How does a binder grip a surface where small hydrophobic side chains lie between charged ones? On this stress-response A/B barrel domain-containing protein from Geodermatophilaceae, the largely helical site mixes leucine, isoleucine and alanines, which favor burial, with glutamates and arginine, which need water or polar partners.

Target sequence: MLRHVVLFTWTEDTDPATRAATIAALRRLPEEVGGMTSFAIGPDLGLREGNAHTALVADFPDEEAYRGYATDERHLAVIAEHVTPHLAARSAVQYEVPTP

Starting nanobody: QVQLQESGGGLVQAGGSLRLSCTTSGRTSSILLVSWFRQAPGEEREFVGAIFLSGGSTYYADSVKGRFTISRDNAKNTFYLQMNSLKTEDTAVYYCAALAEEGGALGPLQIYWGQGTQVTVSS

The predicted pose of the binder on its target:
Amino acid sequence: MLRHVVLFTWTEDTDPATRAATIAALRRLPEEVGGMTSFAIGPDLGLREGNAHTALVADFPDEEAYRGYATDERHLAVIAEHVTPHLAARSAVQYEVPTP
Amino acid sequence: QVQLQESGGGLVQAGGSLRLSCTTSGRTSSILLVSWFRQAPGEEREFVGAIFLSGGSTYYADSVKGRFTISRDNAKNTFYLQMNSLKTEDTAVYYCAALAEEGGALGPLQIYWGQGTQVTVSS
């Protein structure tokens, strides 16, 4: 099983309503695109200064499912509309986890 | 490494039509899609629509569906926003933007912005 993790930092001028709309748009990806076995996204709790602002975790059965999601036009549309206009920084990793 | 320039903005009466152009240059082969955004004074940028370079699929914000059309002219690296049945609430600075995939497949996604062109719809 492949776990995909993304950390987002939004630009300082991105207001709270826009951040919430971006999270909501990304949260619809499982329904709109599919391919993952689990999906979670949420804002950082602010427990330490310097943290990223939002985290996304998605699990896929294999690399082929992840690649299908990564190149899907509906996913790219959400990225273009909601993510990249407001993005200050992005870090990502994909790694293997035991199948439940 | 992608440059975009909008043109074709101006003053138009409500109910009229206007066509905006977006000319792309630089590393244009890396572009996955071109989007149009607009921004009225005191507002955040609002998504208008996009066209995918592979296959030419388009999609639009609900506020402009049926009135606006995005098209492409590959020979000139030019993208168009045809705006019909214009309303006063369509008054804004219109921007084109390119979402590009740097370094080949699954490389970092980067967005590049044009400078904007003013559209004013008078009643």

All structures and binding effects here are predicted by computation, and none is measured. Numbering runs sequentially along each chain, without an antibody scheme. Substitutions are in the nanobody, and each candidate is built from and compared with the incumbent, the best design so far.

## Candidate 1

What do L33->I in CDR1 and S57->G in CDR2 do? Predicted affinity hardly changes, so the starting design remains the incumbent. Isoleucine covers target L76 and A80 as leucine does, while glycine gives up serine's hydrogen bond to target E73. Binder L99 gains target I79 and binder F52 loses target L76, so gains may offset losses.

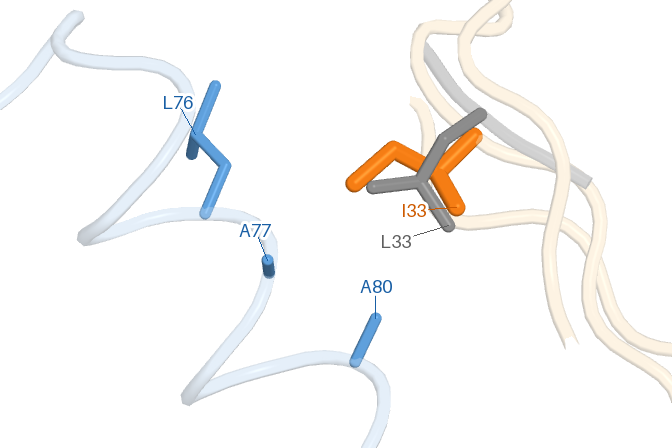
L33->I beside target L76, A77 and A80, with the old side chain gray, the new orange and target residues blue. Here and below, any dashes link polar atoms that lie close in one sampled model; the description keeps to bonds found in a majority of the models.

## Candidate 2

How do F52->Y and S57->R fare in CDR2? The pair is predicted to bind far worse. F52 rests against target E73, L76 and A77; tyrosine keeps the first two contacts and hydrogen-bonds to the target backbone. Arginine replaces serine's hydrogen bond to E73 with a salt bridge. These attractive-looking contacts leave the loss unexplained.

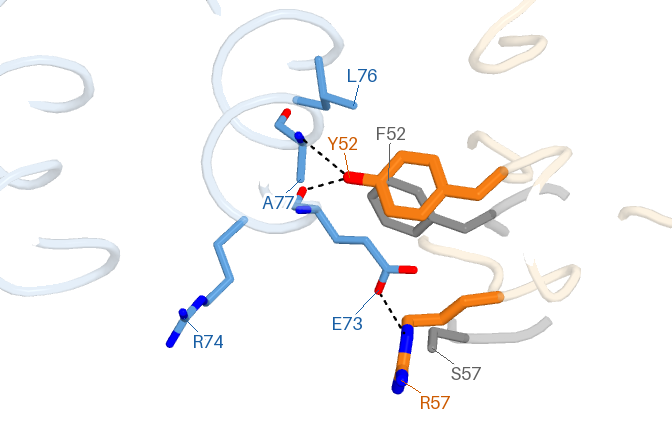
F52->Y and S57->R with target E73, R74, L76 and A77.

## Candidate 3

What follows from L32->D in CDR1? Predicted binding stays about the same. Leucine only grazes target L76 and aspartate makes no lasting contact, so there is probably little to lose.

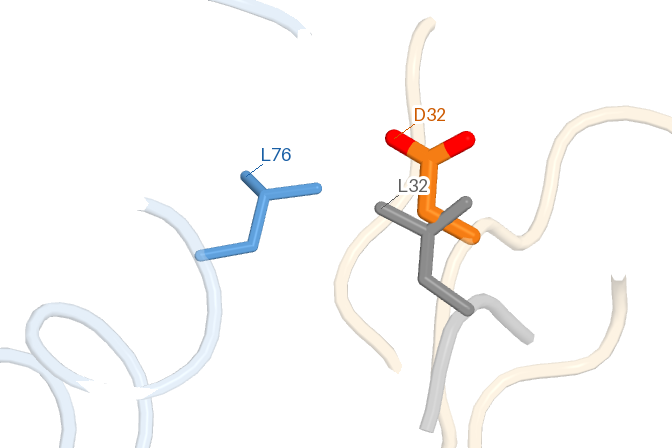
L32->D with target L76.

## Candidate 4

What if CDR2 takes F52->P and S54->G? Predicted affinity decreases. Proline retains target E73 but gives up L76 and A77. S54 only brushes E73, whereas the backbones of binder G54 and G56 now hydrogen-bond to it. Lost packing or an altered loop shape could outweigh those bonds.

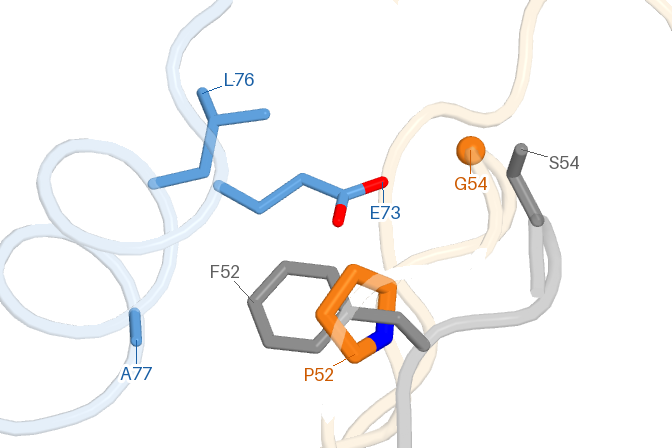
F52->P and S54->G with target E73, L76 and A77.

## Candidate 5

How does the nanobody respond to L33->P and, in CDR3, P108->V? It is predicted to bind far worse. In the incumbent, L33 covers target L76 and A80, while P108 has no stable partner. The variant cannot be placed reliably. Adding one proline and removing another may disturb the loops.

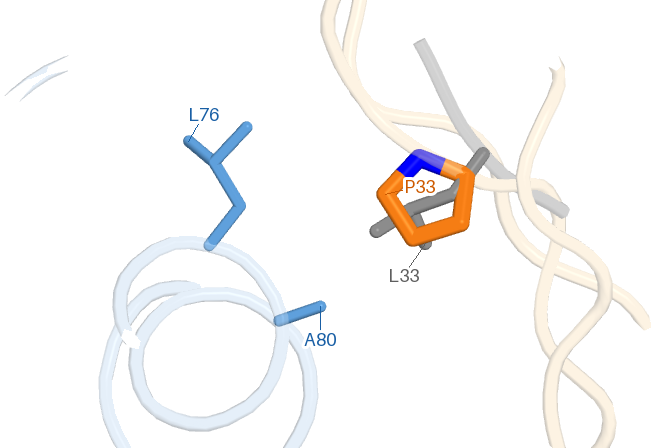
L33->P, overlaid on the incumbent's pose, with target L76 and A80.

## Candidate 6

What happens when F52->Y is paired with S57->K? Predicted affinity decreases sharply. No dependable binding arrangement emerges, so the fate of the ring's packing and serine's bond to target E73 is unknown. As in candidate 2, tyrosine's effect cannot be separated from that of a long, basic side chain.

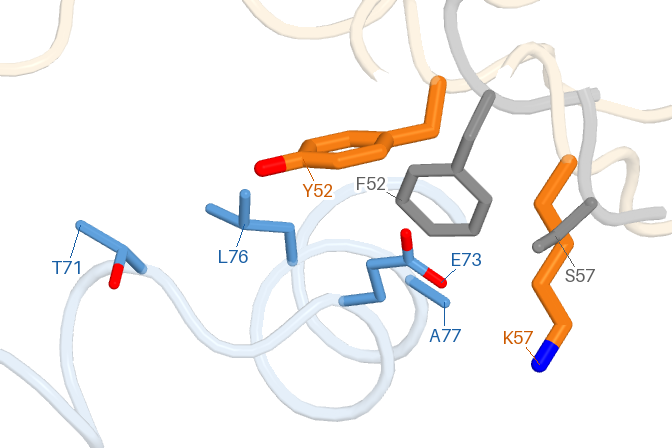
F52->Y and S57->K with target T71, E73, L76 and A77.

## Candidate 7

What comes of S57->F with L106->E in CDR3? Together they are predicted to impair binding. Phenylalanine lies against target E73 without serine's hydrogen bond, while glutamate turns leucine's packing against target R67 into a salt bridge. Binder Y59 also bonds to target E81. The cost of stripping water from charged groups may exceed these gains.

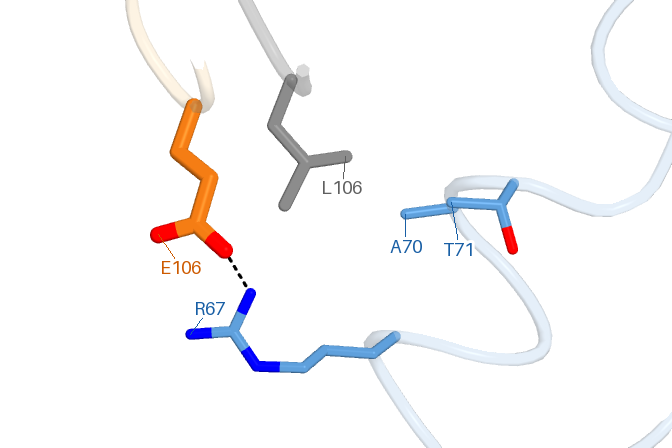
L106->E with target R67, A70 and T71.

## Candidate 8

Where do Y59->H in CDR2 and I111->Q in CDR3 lead? Predicted affinity holds roughly level. Histidine loses tyrosine's contact with target A77, while glutamine keeps isoleucine's contact with target T84 and adds a hydrogen bond. Binder L99 and L109 pick up target L76 and I79, respectively, and the changes may cancel.

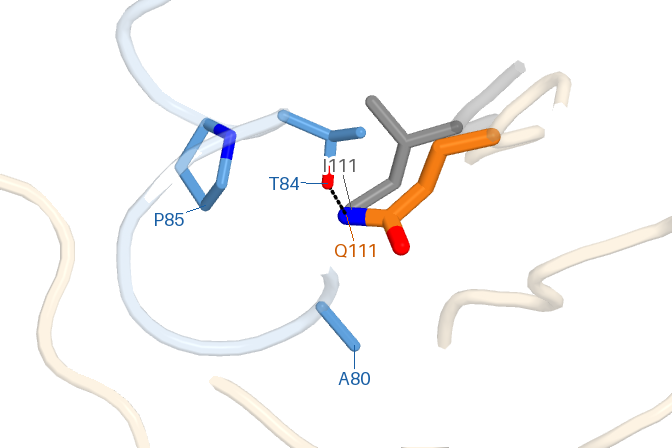
I111->Q with target A80, T84 and P85.

## Candidate 9

What does L32->E do in CDR1? This candidate is predicted to bind about equally well. Glutamate skims target L76 as leucine does, and binder F37 gains target A80. With both acids tolerated, position 32 appears peripheral in this incumbent.

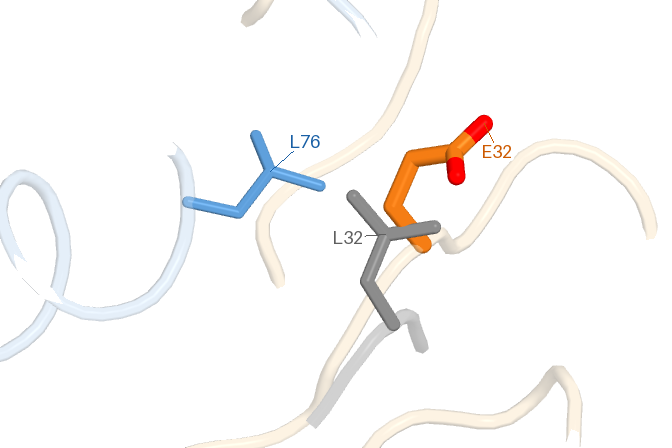
L32->E with target L76.

## Candidate 10

How does F52->N fare alone? Predicted binding is essentially unchanged. Asparagine keeps target E73 but loses L76 and A77, while binder F37 gains target A80. The ring seems dispensable here, so lost packing alone is unlikely to explain candidate 4.

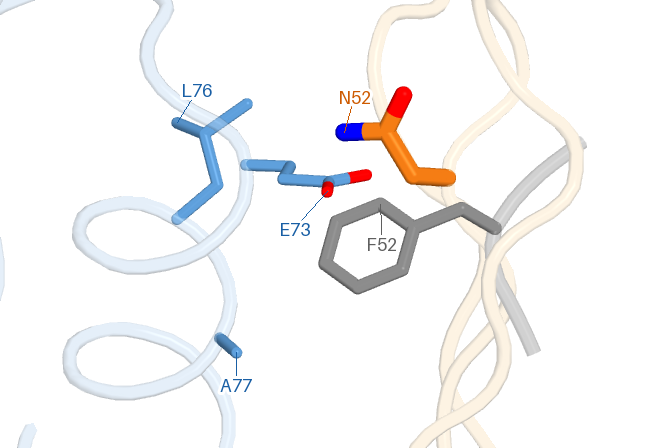
F52->N with target E73, L76 and A77.

## Candidate 11

What about S35->I in CDR1 with F52->H? The combination is predicted to bind worse. Isoleucine settles against target A80, which serine scarcely reaches, and histidine keeps target E73 and L76 but loses A77. The contacts offer no clear cause.

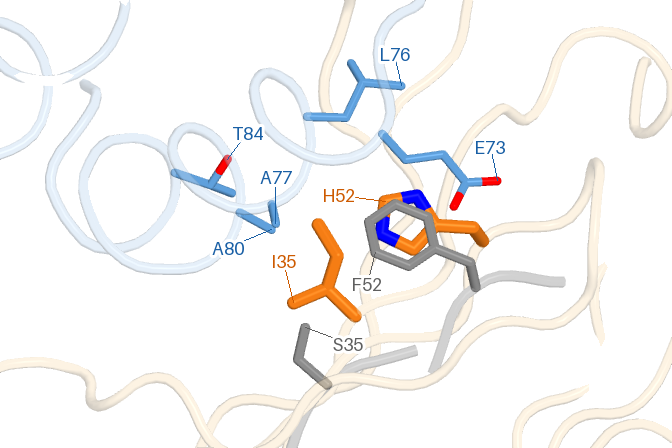
F52->H and S35->I with target E73, L76, A77, A80 and T84.

## Candidate 12

What results from L33->Q and S57->L? They are predicted to impair binding severely. Glutamine exchanges packing against target L76 and A80 for a hydrogen bond to the L76 backbone. Leucine meets target E73 but cannot replace serine's bond. A polar group on a hydrophobic patch and a hydrophobic group against a charge are both plausible mismatches.

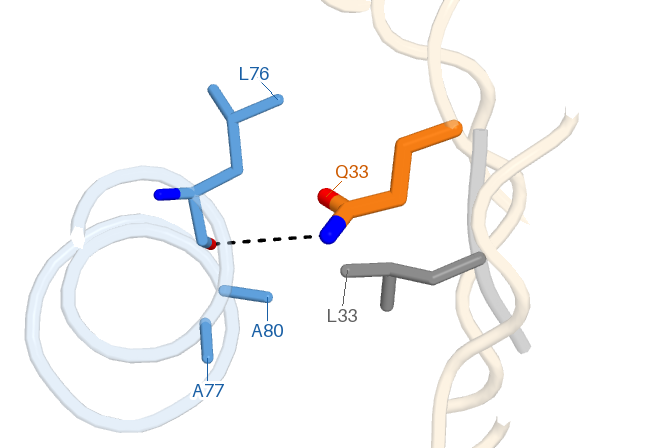
L33->Q with target L76, A77 and A80.

## Candidate 13

What is the effect of G55->R in CDR2? Predicted affinity increases, and this candidate replaces the starting design as incumbent. Glycine has no lasting contact, whereas arginine forms a salt bridge with target E73, to which binder S54 now hydrogen-bonds. The likely benefit is a complementary charge supplied from a previously unused position.

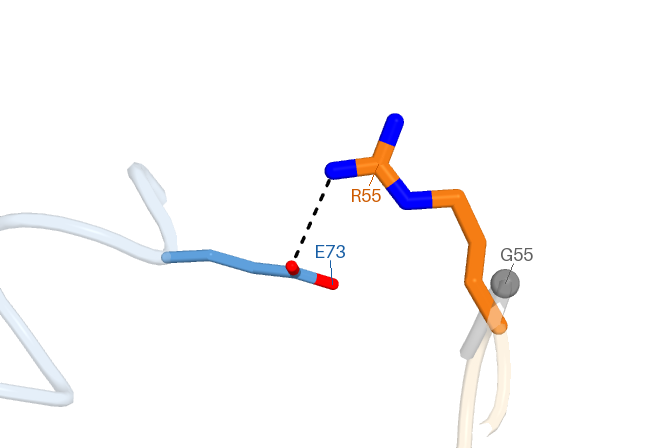
G55->R with target E73.

## Candidate 14

How do F52->N and R55->N affect this incumbent? The result is predicted to bind worse. N52 only brushes target E73 and L76, where the ring sits closely, and N55 reduces the salt bridge to a hydrogen bond. Binder S57 and Y59 gain bonds to E73 as S54 loses its own. Since F52->N is neutral in the starting design, the missing charge is the likelier cause.

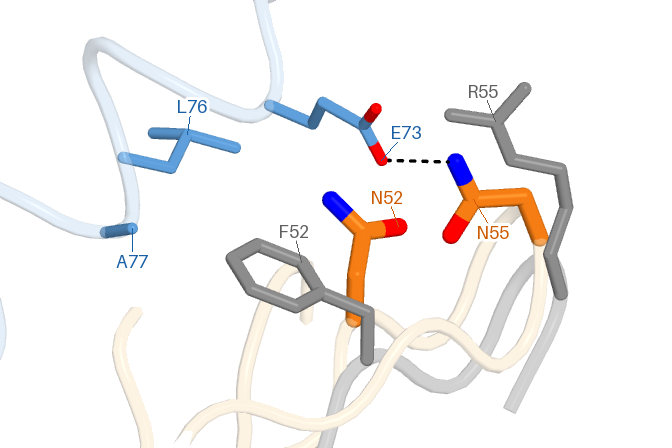
F52->N and R55->N with target E73, L76 and A77.

## Candidate 15

What do L106->P and Q110->A do in CDR3? They are predicted to improve binding, and both join R55 in the incumbent. Proline keeps leucine's contact with target R67, and neither residue at 110 engages the target steadily. Binder L32, L33 and L99 gain packing against target L76, A80 and I79, respectively. A reshaped loop may seat the nanobody better, though neither substitution is tested alone.

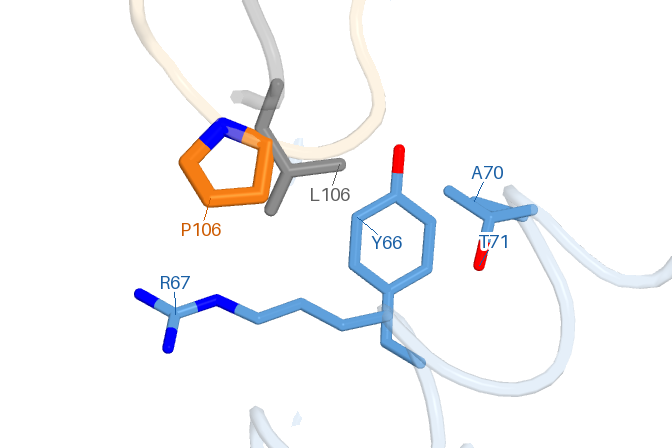
L106->P with target Y66, R67, A70 and T71.

## Candidate 16

What if CDR3 takes G107->Y and L109->Y? Predicted affinity barely moves, and the incumbent stays. Glycine's backbone hydrogen bond to target Y66 gives way to glancing contacts with Y66 and R67. Y109, like leucine, only skims target H75 and R90, and binder L33 loses target A80. Neither ring appears to find a snug fit.

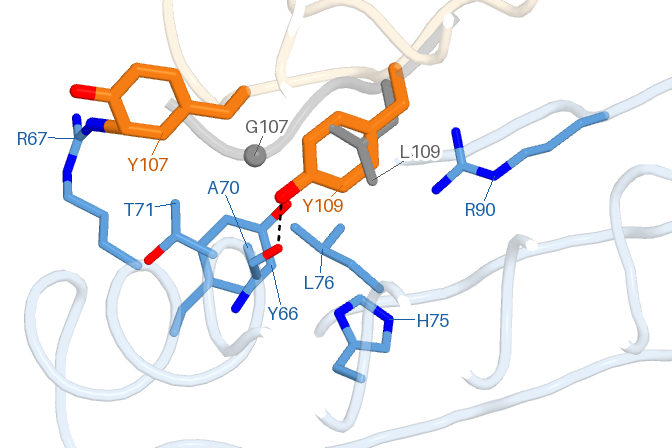
L109->Y and G107->Y with target residues including Y66, R67, H75 and R90.

## Candidate 17

How do L99->F and L109->Q fare in CDR3? This candidate is predicted to bind better, and both substitutions are kept. Position 99 shifts from target L76 and I79 to A80 and T84, while glutamine relinquishes L109's faint contacts.

Binder P106 gains target Y66, and binder E44 trades a bond to the target D15 backbone for contact with D13 and a bond to H86. Binder L33 loses target A80, and binder Q39 its bond to target D13. The ring may suit the methyl groups of alanine and threonine, but the gain belongs to the pair.

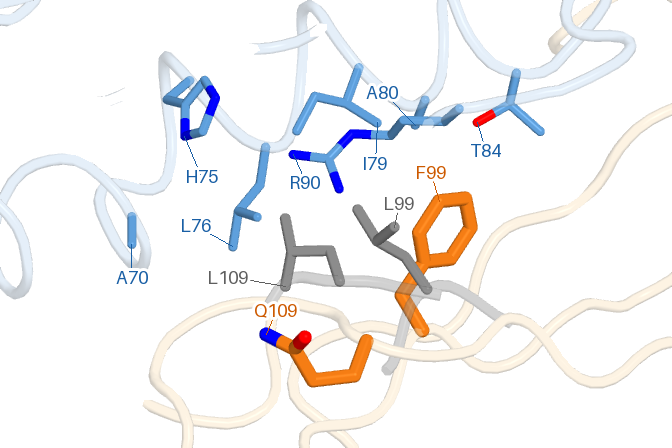
L99->F and L109->Q with target residues including L76, I79, A80 and T84.

## The resulting design

The best design overall carries G55->R, L99->F, L106->P, L109->Q and Q110->A. It is predicted to bind far better than the start, with a confidently modelled interface.

Final sequence: QVQLQESGGGLVQAGGSLRLSCTTSGRTSSILLVSWFRQAPGEEREFVGAIFLSRGSTYYADSVKGRFTISRDNAKNTFYLQMNSLKTEDTAVYYCAAFAEEGGAPGPQAIYWGQGTQVTVSS

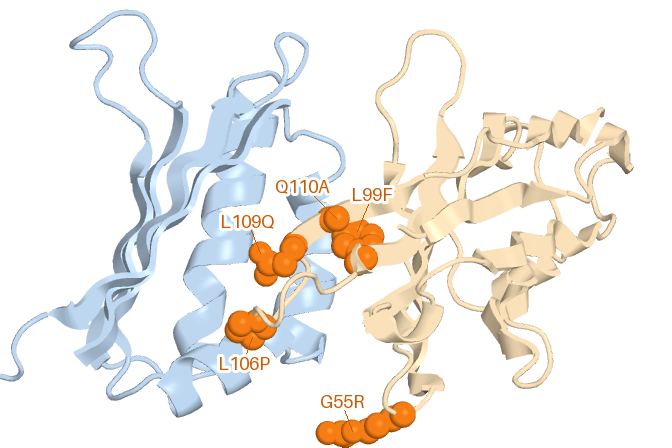
The final complex, with the target pale blue, the binder pale orange and changed side chains as orange spheres.

The predictions favor hydrophobic cover for target L76, A77, A80, T84 and P85, supplied by binder L32, L33, F52, F99 and P108 and framework F37, F47 and W113. Binder P106 extends that cover to target Y66, R67 and A70. Positions 32 and 52 have some latitude, accepting acids and asparagine, respectively, in the starting design.

Around the target's glutamates, the predictions favor polar partners: binder S54 and S57 for E73, and binder Y59 for E81. Arginine at 55 is the only substitution that raises predicted affinity in isolation, although its salt bridge is not among the final model's contacts.

The predictions disfavor large side chains at 57, proline or glutamine at 33, and tyrosine, proline or histidine at 52. Each appears only alongside another substitution, so the case against any one of them is tentative.